# Side-chain substitutions in a minibinder against a carrier domain

The target is a carrier domain-containing protein from Mycobacteriales.

Target sequence: MSDTTTSTSIDVVEFLEAVTEEVARINDLDVEDIEVSLESSLVEALELDSLGILELVLCLQSRYDATIAEEDVKGSSTVQDFLELVERGRA

Starting binder sequence: SSAIARRRNAFIKELKRQVFELVKLLLNDAELADLFKEVSANGRRIFAMKMAGRSPEGVFDRMLKKAGISEADRKRIIASLLAFVRQ

Structure prediction before any mutation:
């Protein structure tokens, strides 16, 4: 629970909270009005357009010290896709 | 109301798009991420100033200066942003 010293694995709960907060900021919503799961579609469920997706990518790269390739972003449709990209792109 | 919130959200989304096009050749990704956060944080205020007929010039200058943009570039960018706001 409080063990933060070992894993390169990203805590899924913390990741979903980070995405929720950033989507709320991007779309000017309250976090309590947003439901985010790994299955959530970036475009359909979270209502992100291309600029919103860029903002989310920039946030995740900064937060997790990760590099995400543009071609991989274009092939992504769900929050789980982004989690996997962040996991693979971490320094 | 939801109608005003929808107009505000549309305005802020377009403002971010305008900012991006004006600064994308001037900032790296980290600087751009930080600037987007500042635009989001000030977006409701900028929209309220627009609706009240007040100029948000000072707010734009502060955000762009914080992003490290030179005075000459800030003047040019602000002129474009003010033109957008006045629509």
């Amino acid at each position: 629970m409080s063990d933060t010293t070992t894993s390169t694995s990203i805590d899924v709960v913390e990741f979903l909270e980070a995405v929720t907060e950033e989507v709320a900021r991007i779309n000017d919503l309250d976090v309590e009005d947003i439901e985010v799961s790994l299955e959530s579609s970036l475009v359909e469920a979270l209502e992100l357009d291309s600029l919103g997706i860029l903002e989310l990518v920039l946030c995740l790269q900064s937060r997790y010290d990760a590099t995400i390739a543009e071609e991989d972003v274009k092939g992504s449709s769900t929050v789980q896709d982004f989690l996997e990209l962040v996991e693979r792109g971490r320094a | 109301s939801s109608a005003i919130a929808r107009r505000r959200n549309a305005f802020i989304k377009e403002l971010k798009r305008q900012v991006f096009e004006l600064v994308k050749l001037l900032l790296n990704d980290a600087e751009l991420a930080d600037l987007f956060k500042e635009v989001s944080a000030n977006g409701r205020r900028i929209f309220a100033m627009k609706m009240a007929g007040r100029s948000p010039e000072g707010v734009f200058d502060r955000m762009l200066k914080k992003a490290g943009i030179s005075e000459a570039d800030r003047k040019r960018i602000i002129a474009s942003l003010l033109a957008f706001v006045r629509q």

Every structure and outcome here was predicted by computer, and none was measured.

## Candidate 1

With R8K and N9R in the binder's first helix, computed binding went up. Lysine at position 8 kept the salt bridge to target D28. N9 had only grazed the target, whereas the longer arginine lay against its loop residues D28 and L29, a plausible source of the gain. Binder K37 also lost contact with the like-charged target R25. Both substitutions were carried forward.

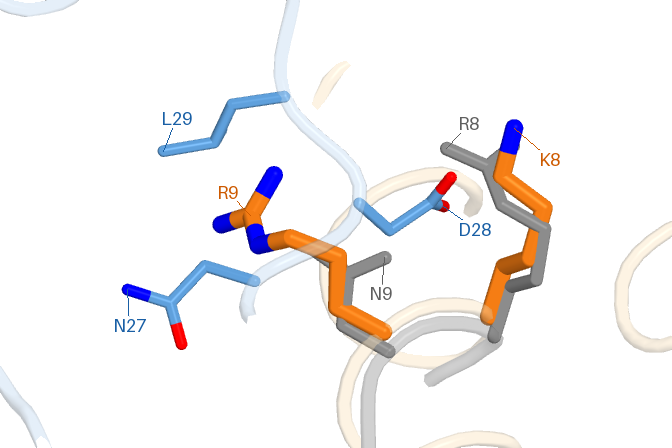
N9R and R8K beside target N27, D28 and L29, with old side chains gray, new ones orange and target residues blue. Each close-up shows one of several predicted models, with close polar atoms joined by dashes; the text counts only contacts that most of the models share.

## Candidate 2

K8R and K24R, both in helix 1, ranked better and were kept. The restored arginine still paired with target D28, and binder I12 now rested against that aspartate too. Position 24 made no lasting contact as either residue. The added packing may have helped, but neither substitution can be credited alone.

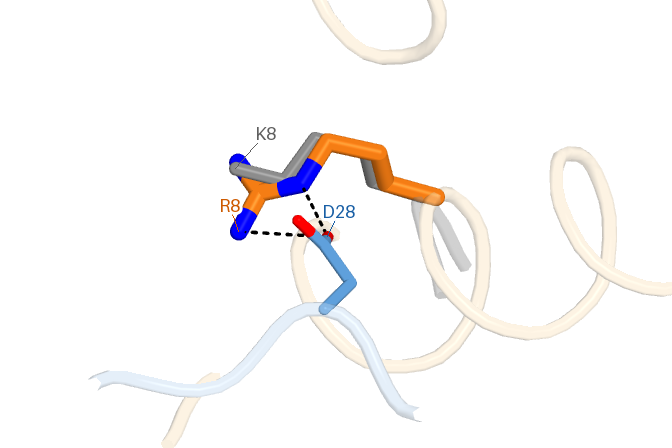
K8R beside target D28.

## Candidate 3

R9V and K16H sent computed binding sharply down and were dropped. The binder could no longer be placed reliably. R9 had covered target N27, D28 and L29, while K16 had formed a salt bridge with target E55. Valine is short and histidine mostly neutral, so lost reach and charge were likely causes.

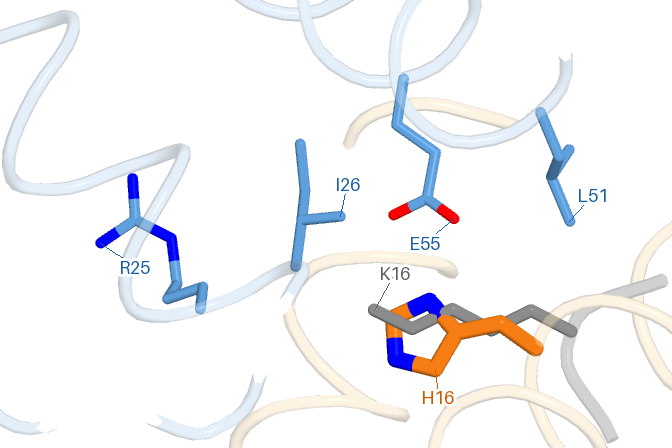
K16H with target R25, I26, L51 and E55.

## Candidate 4

L32W, F36N, S40T and R44S, all in helix 2, ranked far worse and were discarded. No trustworthy complex emerged. Binder F36 had covered target L51, E55 and L58, S40 had hydrogen-bonded to the backbone of target R25, and R44 had paired with target D28. L32 had only brushed target L58. Losing the ring and the charge probably mattered, though the effects could not be separated.

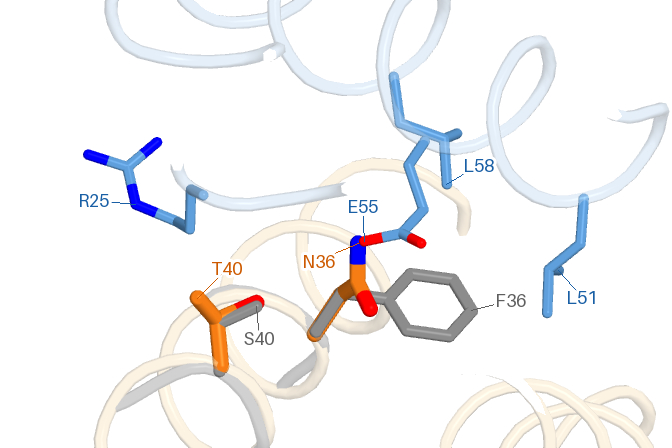
F36N and S40T, overlaid on the earlier design's pose, with target R25, L51, E55 and L58.

## Candidate 5

A33V and F36I, in helix 2, were expected to hurt badly and were not kept. Valine extended position 33's contact from target L58 to L54 and E55, but isoleucine at 36 lost L58. Binder K13 lost its salt bridge to target D49, and binder D29 left target L58 and Q61. The branched side chains may have shifted how the binder sat.

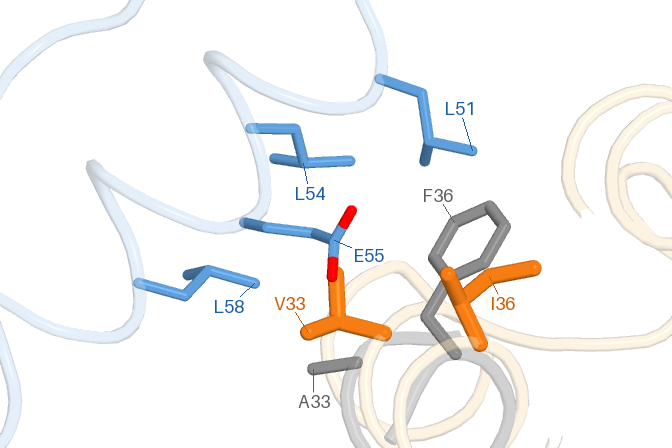
F36I and A33V with target L51, L54, E55 and L58, the old binder overlaid on the new pose.

## Candidate 6

R17V and D29Q ranked worse and were set aside. In helix 1, valine traded a salt bridge with target D49 for contact with target L51. In helix 2, glutamine still touched target L58 but lacked the aspartate's hydrogen bond to Q61. Binder F36 also lost L58. A new hydrogen bond from binder K16 to the backbone of target I26 apparently did not compensate.

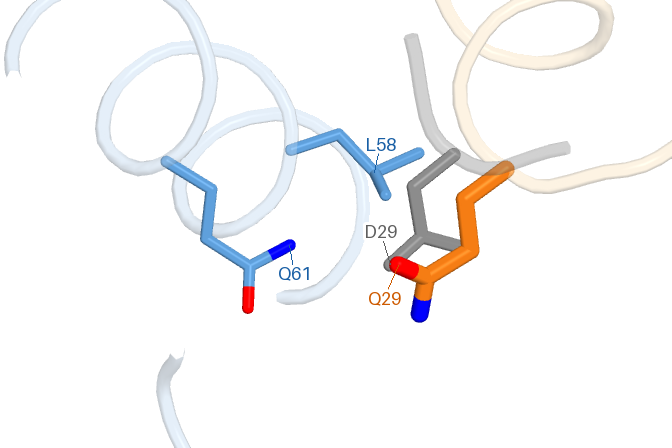
D29Q beside target L58 and Q61.

## Candidate 7

Computed binding fell steeply with R17K and R44N, and neither was retained. Although still positive, lysine at 17 missed target D49 and only skimmed L51. Asparagine at 44 gave up the salt bridge to target D28, and binder I12 lost D28 too. Arginine's length and broad charged tip may be what reached both aspartates.

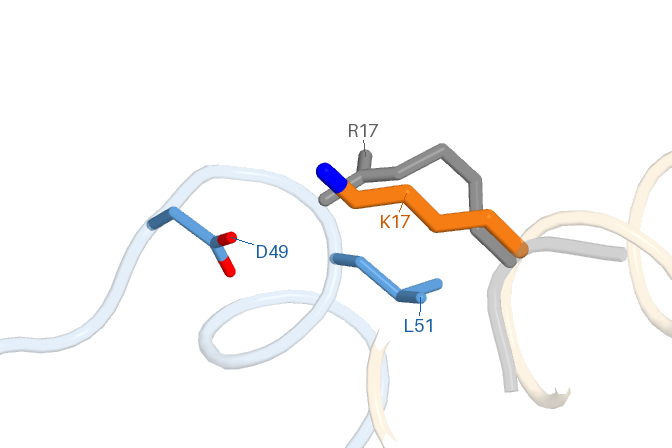
R17K with target D49 and L51.

## Candidate 8

K13Y and R17I, in helix 1, ranked much worse and were dropped. Both original residues had formed salt bridges with target D49. Tyrosine kept a hydrogen bond to it and lay against it, but isoleucine made only glancing contact with target L51. Binder R9 also lost target L29. Neutral side chains seemed poor partners for this acidic loop position.

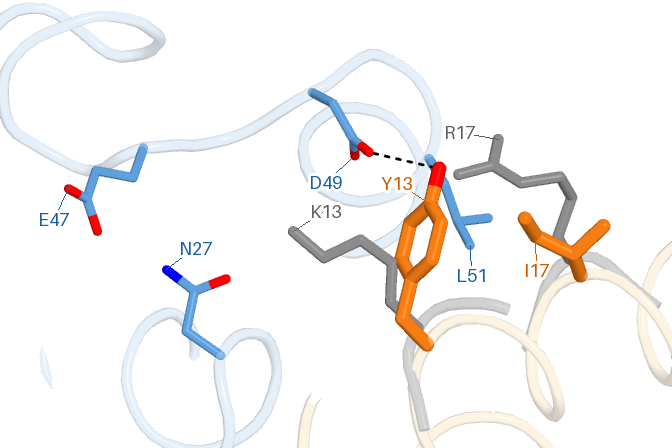
K13Y and R17I with target N27, E47, D49 and L51.

## Candidate 9

K16L and D29S were expected to hurt severely, so the best design so far stood. The predicted docking became unreliable. Leucine could not replace binder K16's salt bridge to target E55, and serine may have been too short for binder D29's contacts with target L58 and Q61.

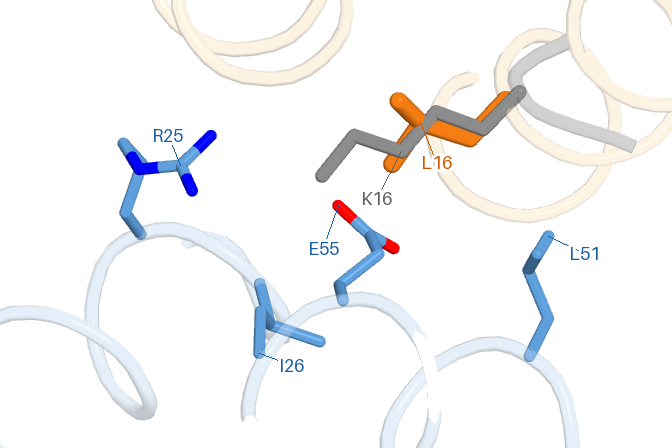
K16L with target R25, I26, L51 and E55.

## Candidate 10

F20Y, L22G, M51E and I78V raised computed binding and together gave the best design so far. In helix 1, tyrosine at 20 covered target L51 and L54 as phenylalanine had, keeping a ring against these hydrophobic residues. Binder positions 22, 51 and 78, in helices 1, 2 and 4, had no persistent target contact before or after. Binder K16 gained a hydrogen bond to the backbone of target I26. That may have contributed, although it also appeared in the lower-ranked candidate 6.

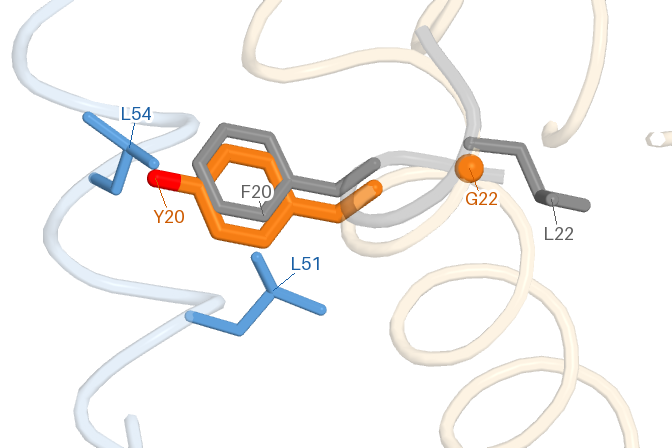
F20Y and L22G with target L51 and L54.

## Candidate 11

A52R and A72E, in helices 2 and 4, left computed binding about level and were not adopted. Neither position engaged the target, with or without a charge. Binder K16 lost its hydrogen bond to target I26, suggesting that this bond was not decisive.

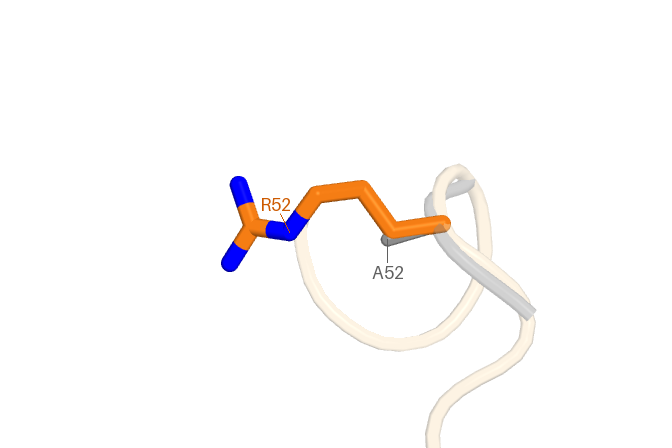
A52R, with no target residue near enough to be drawn.

## Candidate 12

D29S and R44Q ranked far worse and were discarded. Serine made only faint contact with target L58 and Q61, without the hydrogen bond. Glutamine at 44 hydrogen-bonded to target D28 but could not form a salt bridge. Binder K16 again lost its bond to target I26. The weakened contacts at both ends of helix 2 probably explained the fall.

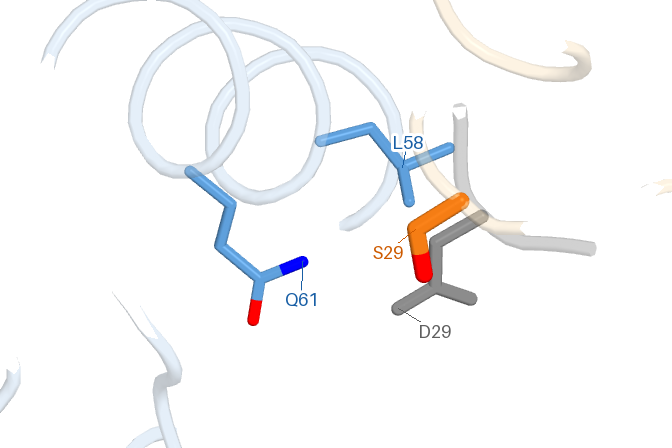
D29S beside target L58 and Q61.

## Candidate 13

With R8K, I12H, D29S and K37Y, computed binding went far down, and none was kept. The binder's placement was too uncertain to read new contacts. Binder R8 and I12 had both met target D28, while K37 had only brushed target E22 and R25. Lysine at 8 was tolerated in candidate 1, whereas D29S had already accompanied large drops, making it the stronger suspect of those two.

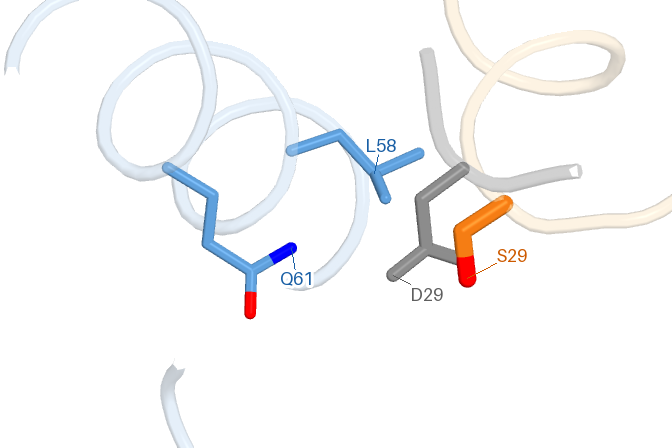
D29S with target L58 and Q61.

## Candidate 14

Y20F and F36E were expected to hurt greatly and were dropped. No dependable binding arrangement was found. Phenylalanine at 20 had served in earlier designs, so F36E was the likelier cause. It replaced a hydrophobic ring with a negative charge where the binder had faced target L51, L58 and the acidic E55.

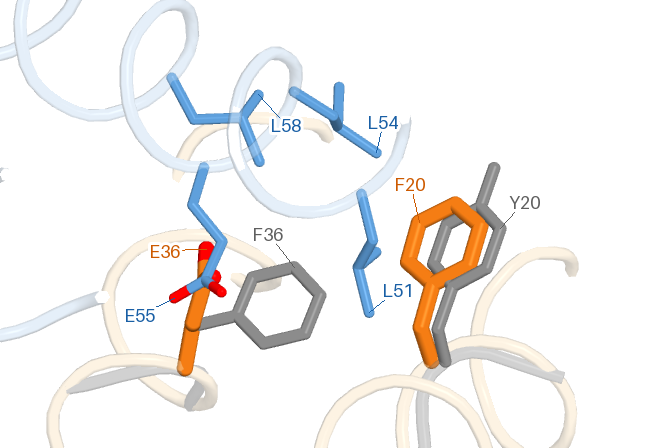
F36E and Y20F, overlaid on the earlier design's pose, with target L51, L54, E55 and L58.

## Candidate 15

L32I and R44H ranked much worse and were not carried forward. Isoleucine preserved the contact with target L58. Histidine touched and hydrogen-bonded to target D28, but the salt bridge disappeared. Binder I12, K16 and F36 lost contacts with target D28, I26 and L51, respectively, suggesting a wider loosening.

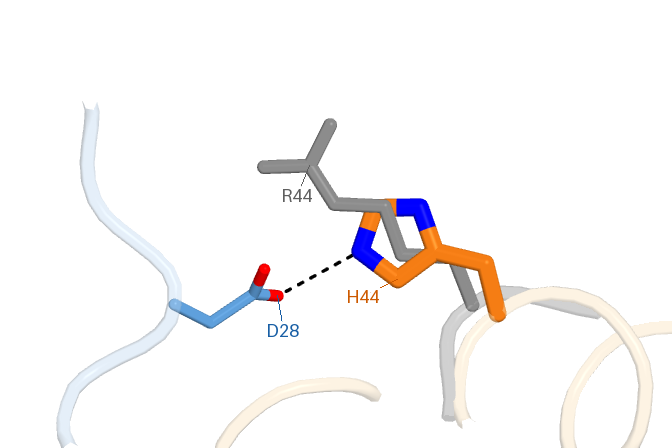
R44H beside target D28.

## Candidate 16

D29N and R44K lowered computed binding sharply and were discarded. Asparagine stayed against target L58 but lost the hydrogen bond to Q61, while lysine kept the salt bridge to target D28 without arginine's packing. Binder K13 gained contact with target D49, and binder K16 lost its bond to target I26. These modest contact changes did not fully explain so large a drop.

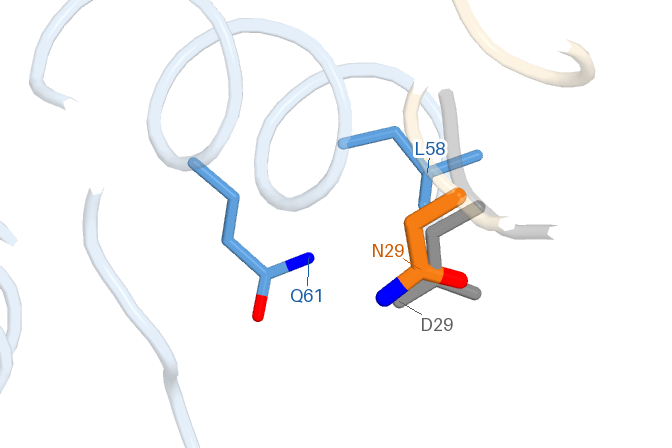
D29N beside target L58 and Q61.

## What this target wants from a binder

Candidate 10 was the best overall and ranked far better than the start in predicted binding, with a confidently modelled interface. It carried N9R, F20Y, L22G, K24R, M51E and I78V.

Final binder sequence: SSAIARRRRAFIKELKRQVYEGVRLLLNDAELADLFKEVSANGRRIFAMKEAGRSPEGVFDRMLKKAGISEADRKRIVASLLAFVRQ

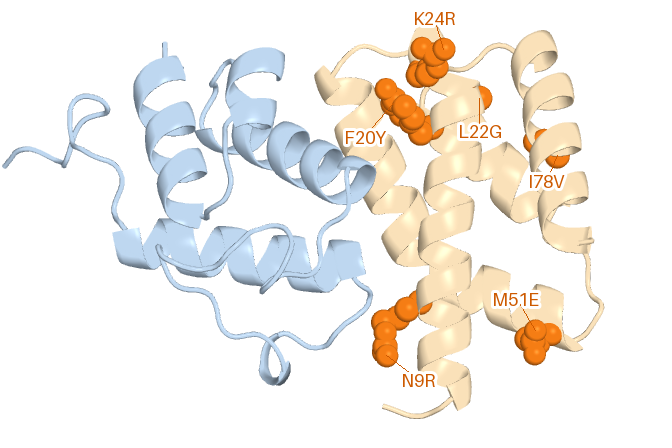
The final complex, with the target pale blue, the binder pale orange and side chains that differ from the start as orange spheres.

The predictions favored long, positive side chains facing the target's acidic residues: binder R8 and R44 at D28, K16 at E55 and R17 at D49. Binder R9 and I12 added packing around the target's D28 loop.

Against the target's leucines, they favored aromatic rings at binder positions 20 and 36, with L32 and a small A33 beside target L58. Short polar residues supplied hydrogen bonds, from binder D29 to target Q61 and from binder S40 to the backbone of target R25.

Because substitutions always came in groups, these preferences are inferences. The predictions argued against removing the ring at binder position 36, neutralizing K16 or D29, and replacing R17 or R44, even with lysine.